A methionine on one helix of the target, the FAD assembly factor SdhE from Parvularculaceae, lay in the middle of the site for a 63-residue minibinder, with an alanine and several polar side chains around it.

Target sequence: MTDTQLTDPHRKQLLYRAMHRGFKEADIVIGRFAKQNLATMTDAQVREFEGLLDVPDQDLYAWIIGRVPVPANFEGEVMTMLQAFPVADSIAAESQS

Starting binder: YTEEQEKHHFRKMIITGRKAIRLIKEGASESQIRMWYRTFKNFVARYPDAPIMREVEKELNNQ

Predicted complex (target, then binder):
């Protein structure tokens, strides 16, 4: 807890929680999302992300992939970015070799 | 059964495109603009000819 961005104790704790959910698909998506984005989030975005990490993995994952509508009180900027995050890199196959 | 998902995806493409344009016009941090542009591009990938993509790129070029 000594560095500037990802050494902020709160963000480090969130990264750890995102990577250690115990649900393989969620670990991949949410953990990779956190690694890529936590350092550049605003404080408001971090607070939203923290709230989403309290959601049971099965519910959160179902919202991310669009299988279940996101409840209004969980809609937000981070939820939107999670829904856009490439779950299986299928989009990359069209634009790259 | 994916009709609702397609409608949701299309709406998110529009919303995120508008967000990116707004951030560019406001002179927001480059990291926030880049974050939202990447989010927008992931939604627009399903609709490569969507007019909103040209609007976003036009705004990027005007800055």
């Amino acid at each position: 807890m000594t560095d500037t961005q990802l050494t902020d104790p709160h963000r480090k704790q969130l990264l750890y929680r995102a990577m250690h959910r115990g649900f393989k698909e969620a670990d991949i998506v949410i953990g990779r999302f956190a690694k890529q984005n936590l350092a550049t989030m605003t404080d408001a975005q971090v607070r939203e992300f923290e709230g989403l990490l309290d959601v049971p993995d099965q519910d959160l994952y179902a919202w991310i992939i669009g299988r279940v509508p996101v409840p209004a009180n969980f809609e937000g900027e981070v939820m939107t970015m999670l829904q856009a995050f490439p779950v299986a890199d299928s989009i990359a196959a069209e634009s790259q070799s | 059964y994916t009709e609702e998902q397609e409608k949701h995806h299309f709406r998110k493409m529009i919303i995120t495109g508008r967000k990116a344009i707004r951030l560019i016009k406001e002179g927001a941090s480059e990291s926030q603009i880049r974050m939202w542009y990447r989010t927008f591009k992931n939604f627009v990938a399903r609709y490569p000819d969507a007019p909103i993509m040209r609007e976003v790129e036009k705004e990027l070029n005007n800055q």

That residue, target Met81, met Met35, Trp36 and Thr39 of the binder's second helix. Ser31 and Gln32 continued the interface at one end of this helix, and Asn42 and Phe43 at the other, while the first helix added polar contacts. All structures and outcomes were computed, not measured, and reflect how a structure prediction model judged each variant's interface. Residues below belong to the binder unless assigned to the target.

The first mutant, p.Ala20Val/p.Tyr47Phe, altered a first-helix residue and a loop residue, neither in steady contact with the target. The modelled interface improved, and this became the working design. The new side chains also stayed clear of the target, but Arg38 gained a hydrogen bond to target Asn37. The benefit was probably indirect and could not be assigned to either change.

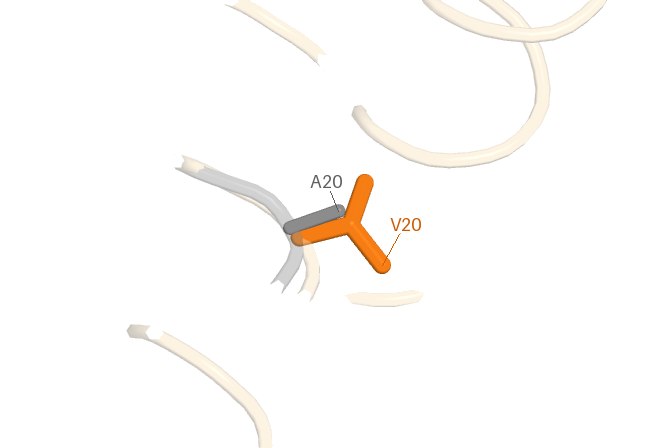
The p.Ala20Val change, with no target residue near enough to draw; close-ups show old side chains in gray, new ones in orange and target residues in blue. Dashes in these pictures mark polar contacts in a single prediction; only those that persist from model to model count as bonds in the text.

In p.Lys12Gln/p.Val44Gly/p.Ala45Lys, only Lys12, on the first helix, had been touching the target, through a salt bridge to target Glu75 and a hydrogen bond and packing with target Thr80. Predicted affinity rose, and all three changes were kept. Gln12 only grazed target Thr80, Lys45 brushed target Asp89, and Phe43 picked up packing against target Thr80. The salt bridge was evidently dispensable, perhaps because the second helix settled more favorably.

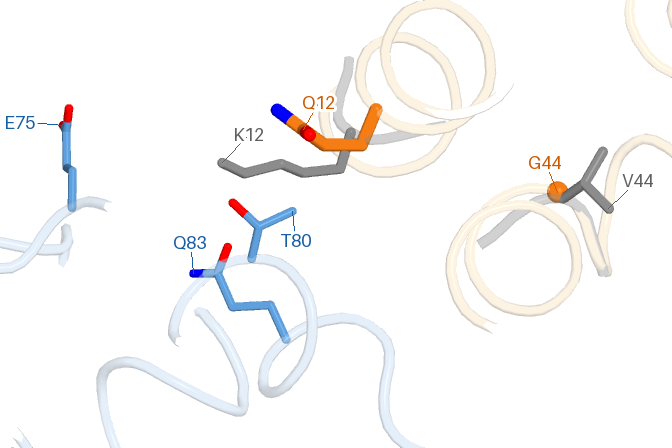
The p.Lys12Gln/p.Val44Gly changes with target Glu75, Thr80 and Gln83.

Next, p.Ile15Leu exchanged a first-helix residue that had no stable partner on the target. Predicted affinity held about level, so the working design stayed as it was. Leucine found no partner either, consistent with a mild exchange outside the interface.

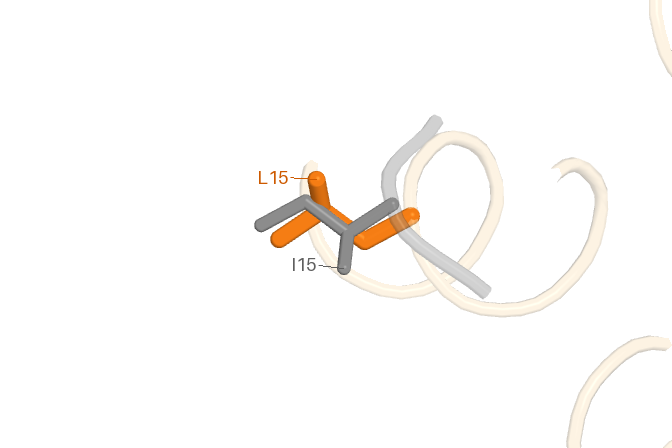
The p.Ile15Leu change, with no target residue within drawing range.

The reversion p.Lys45Ala removed the loop lysine that lightly touched target Asp89. The modelled interface was essentially unchanged, and Lys45 stayed. Alanine made no lasting contact, which suggested that the glancing approach of opposite charges was worth little and had not driven the earlier gain.

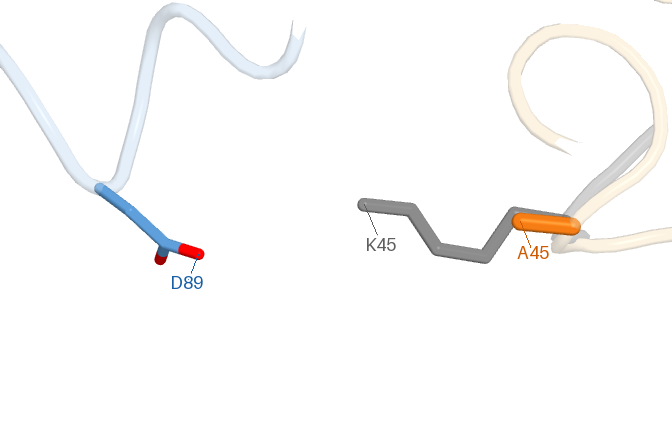
The p.Lys45Ala change beside target Asp89.

Mutant p.Asn42Arg/p.Phe43Ile replaced neighbors late in the second helix, where Asn42 rested on target Ala84 and Phe43 lay across target Thr80, Gln83 and Ala84. Predicted affinity fell sharply, and the pair was discarded. The binder could no longer be placed with confidence. Losing the broad aromatic ring, adding a long charged side chain, or both could have been responsible.

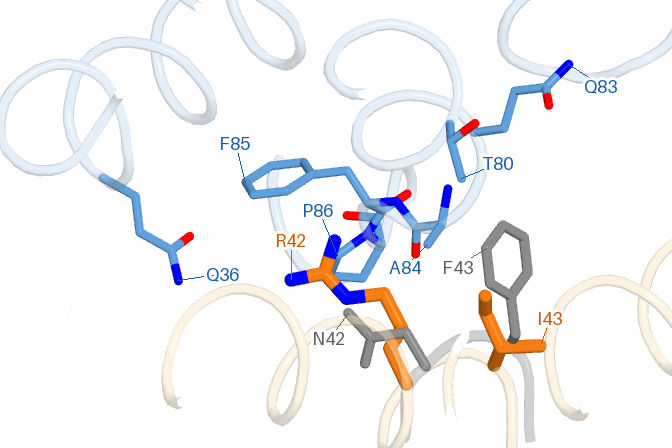
The p.Asn42Arg/p.Phe43Ile mutant laid onto the working design's pose, with target Gln36, Thr80 and Gln83 through Pro86.

In p.His8Phe/p.Lys45Ala/p.Glu55Pro, the first-helix histidine had hydrogen-bonded to target Gln83, the lysine had skimmed target Asp89, and the third-helix glutamate had no steady contact. Little happened to predicted affinity, and none of the changes was adopted. Phe8 leaned against target Gln83, so packing may have compensated for the lost hydrogen bond.

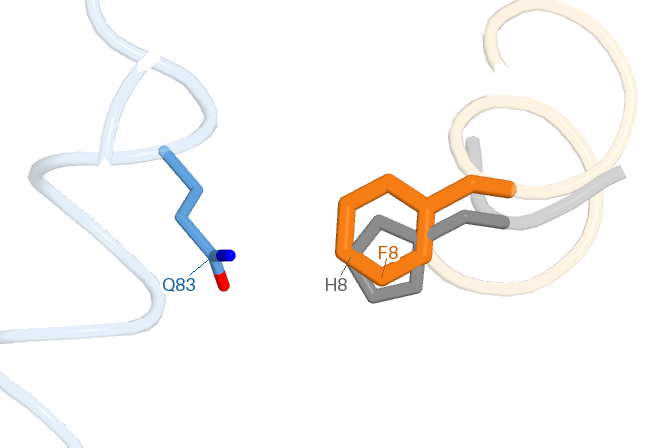
The p.His8Phe change beside target Gln83.

At the amino terminus, p.Tyr1Met replaced a residue with no persistent hold on the target. The modelled interface improved, and Met1 entered the working design. It made no steady contact either, so the contacts did not explain the gain.

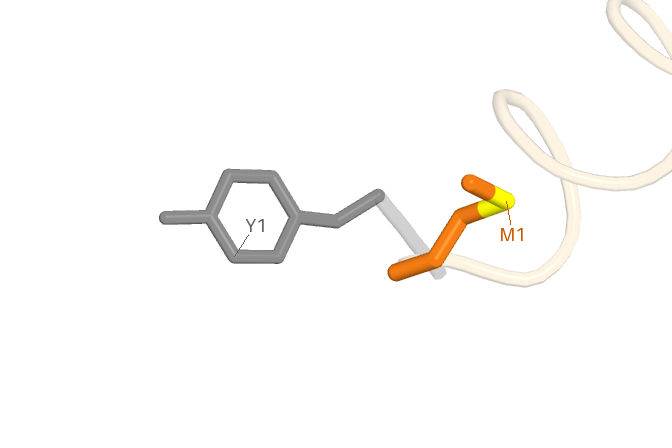
The p.Tyr1Met change, with the old binder laid onto the new pose and no target residue close enough to show.

Mutant p.Gln32Thr/p.Phe43Val involved both ends of the second helix. Gln32 had hydrogen-bonded to the backbone of target Thr40 and to target Gln45 while lying against target Thr42, and Phe43 had covered target Thr80, Gln83 and Ala84. A large deterioration of the modelled interface ruled the mutant out. No reliable binding arrangement emerged, possibly because the shorter, branched side chains could not reach the old partners.

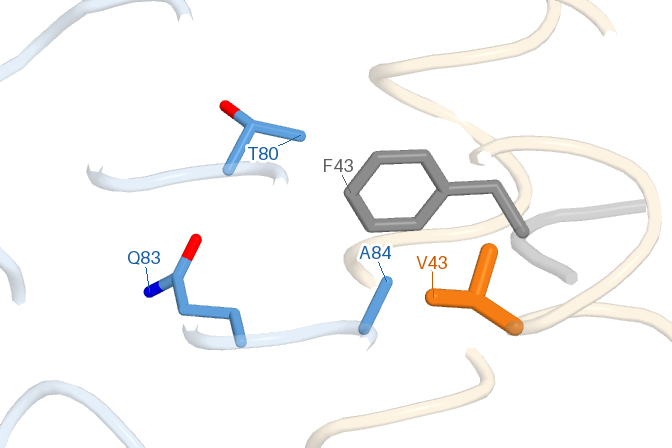
The p.Phe43Val change with target Thr80, Gln83 and Ala84.

The single change p.Gln32Arg replaced the same glutamine, with its links to target Thr40, Thr42 and Gln45. Predicted affinity fell steeply, and glutamine was retained. The mutant's position on the target was uncertain. A glutamine amide can both donate and accept hydrogen bonds, whereas the longer, charged arginine side chain only donates, and it probably fitted this polar spot poorly.

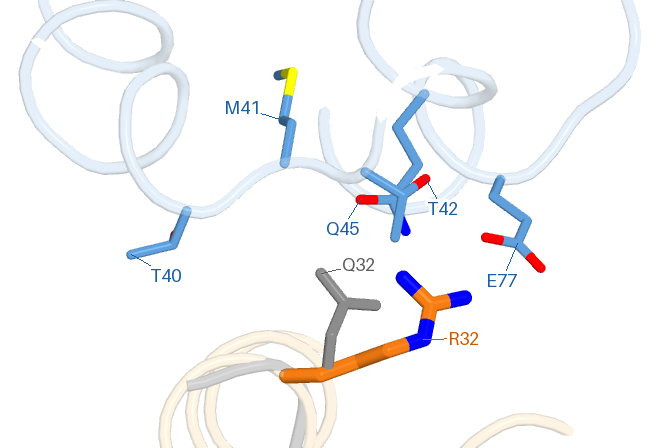
The p.Gln32Arg mutant laid onto the working design's pose, with target Thr40, Met41, Thr42, Gln45 and Glu77.

One residue earlier, p.Ser31Lys replaced a serine that sat against target Thr40. The modelled interface deteriorated greatly, and the change was dropped. Lysine still packed against that threonine, so the contacts offered no clear explanation, though its bulk or charge may have been unwelcome.

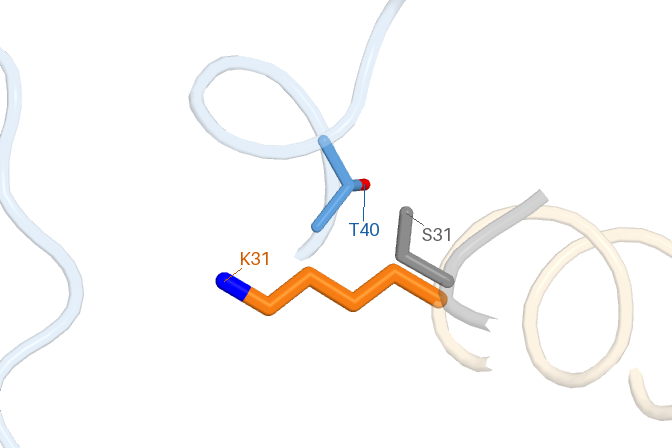
The p.Ser31Lys change beside target Thr40.

Mutant p.Arg38Lys/p.Phe43Val/p.Lys58Arg combined two exchanges of basic residues with replacement of the ring over target Thr80, Gln83 and Ala84. Arg38 had touched target Gln36 and hydrogen-bonded to target Asn37, while Lys58, on the third helix, had no regular partner. Predicted affinity fell far below that of the working design, which was kept. The binder had no dependable placement. Suspicion rested on position 43, shared with two earlier large losses, although this mutant did not isolate it.

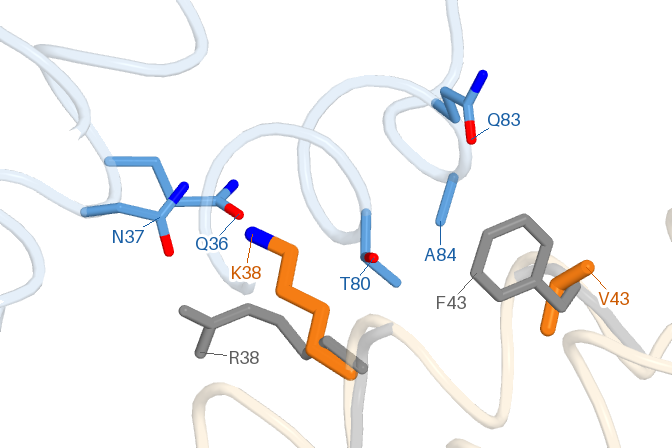
The p.Arg38Lys/p.Phe43Val changes laid onto the working design's pose, with target Gln36, Asn37, Thr80, Gln83 and Ala84.

With p.Arg38Val, the second-helix arginine that reached target Gln36 and Asn37 was changed alone. The modelled interface fared about the same, and Arg38 remained. Valine kept neither contact, implying that both were peripheral and that position 38 was an unlikely cause of the preceding loss.

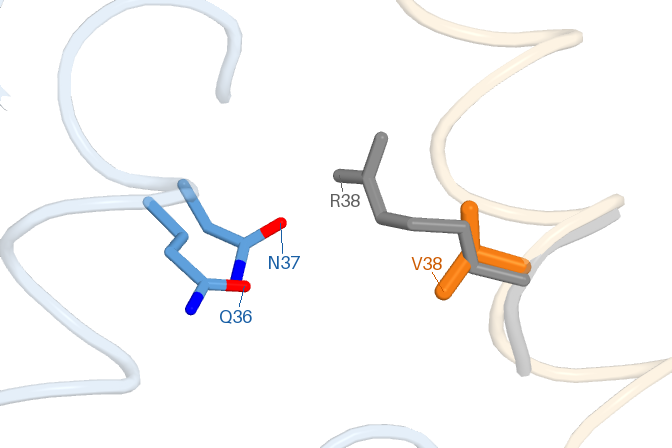
The p.Arg38Val change with target Gln36 and Asn37.

The change p.Phe43Asn put a small amide in place of the ring spanning target Thr80, Gln83 and Ala84. There was a large fall in predicted affinity, and the mutant was set aside. It could not be docked confidently. Here position 43 was isolated, and the likely lesson was that this patch needed broad nonpolar cover over its methyl and methylene groups.

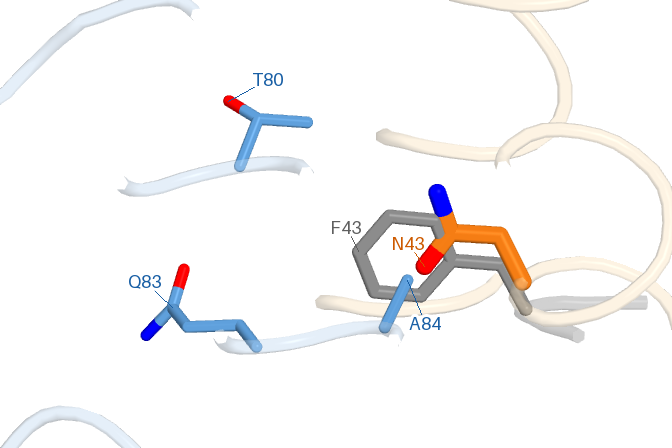
The p.Phe43Asn change with target Thr80, Gln83 and Ala84.

In p.Gln5Phe/p.Asn42Leu, two amides became hydrophobic. Gln5, on the first helix, had hydrogen-bonded to the backbone of target Ile65, and Asn42 had touched target Ala84. The modelled interface deteriorated severely, so neither change was kept. Phe5 had no steady contact, Leu42 packed against target Ala84 and Pro86, and Thr39 lost its contact with target Ala84. Either the missing hydrogen bond or a disturbed fit of the second helix could have outweighed the added packing.

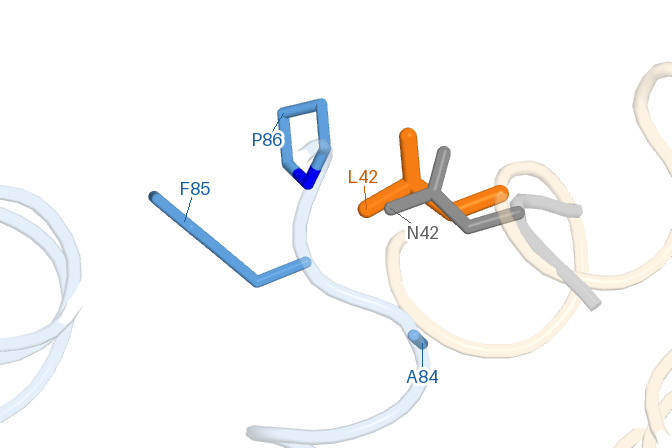
The p.Asn42Leu change with target Ala84, Phe85 and Pro86.

Midway along the second helix, p.Trp36Asn replaced an indole lying against target Glu77, Thr80 and Met81. Predicted affinity fell a long way, and tryptophan stayed. No trustworthy complex was obtained, presumably because asparagine was too small and polar to cover the target methionine and its neighbors.

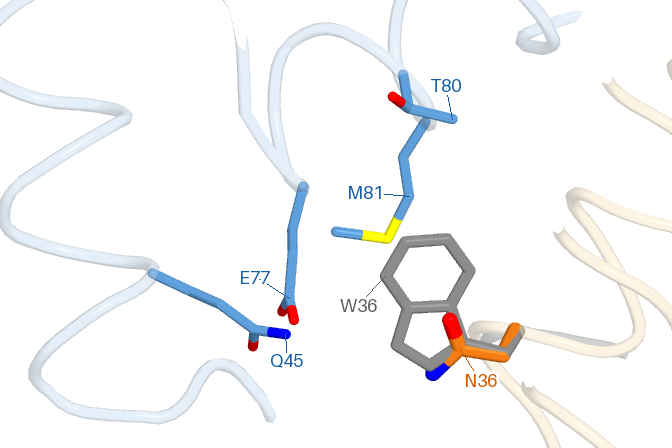
The p.Trp36Asn mutant laid onto the working design's pose, with target Gln45, Glu77, Thr80 and Met81.

Mutant p.Met35Leu/p.Phe43Leu/p.Gly44Val altered three second-helix residues. Met35 had contacted target Asn37, Thr40 and Met81, Phe43 had occupied its patch around target Ala84, and Gly44 had no steady contact. The modelled interface deteriorated heavily, and the changes were rejected. The binder's placement was again unresolved. Val44 had been tolerated in the starting design, making the leucines likelier causes, but their effects could not be separated.

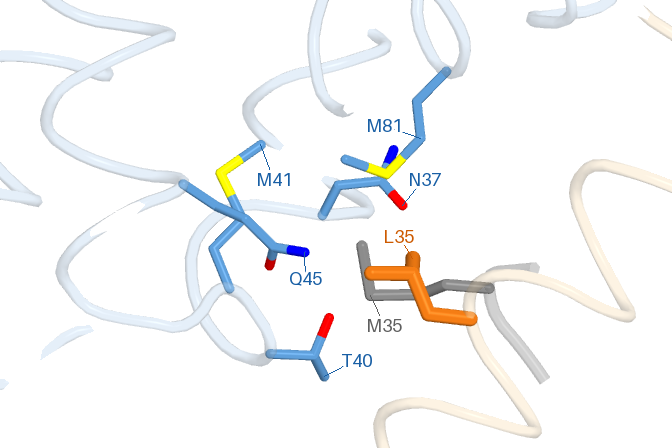
The p.Met35Leu change with target Asn37, Thr40, Met41, Gln45 and Met81.

The best design overall was therefore p.Tyr1Met/p.Lys12Gln/p.Ala20Val/p.Val44Gly/p.Ala45Lys/p.Tyr47Phe. Its interface was confidently modelled, and its predicted affinity stood far above that of the starting design.

Final binder: MTEEQEKHHFRQMIITGRKVIRLIKEGASESQIRMWYRTFKNFGKRFPDAPIMREVEKELNNQ

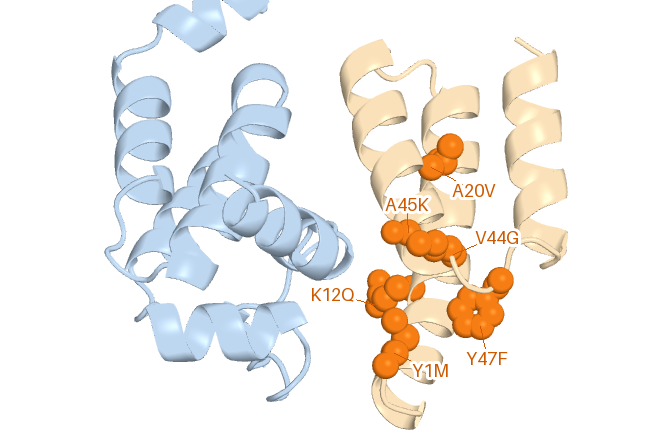
The final complex, with the target pale blue, the binder pale orange and side chains that differ from the start as orange spheres.

Against this target, the predictions favored a binder whose second helix carried the interface, even though the gains came from changes outside its main contacts. Single changes supported a large aromatic residue, Trp36, over target Met81; another, Phe43, across target Thr80, Gln83 and Ala84; the neutral amide of Gln32 bridging target Thr40 and Gln45; and a small serine over lysine at position 31. Evidence for the flexible, nonpolar Met35 and the amides Gln5 and Asn42 came only from combined changes, while Thr39 and the salt bridge from Lys19 to target Glu77 went untested. Positions 8, 15, 38 and 45 appeared tolerant. What the predictions most clearly disfavored was a long, positively charged side chain at position 31 or 32, or a smaller, nonaromatic one at position 36 or 43.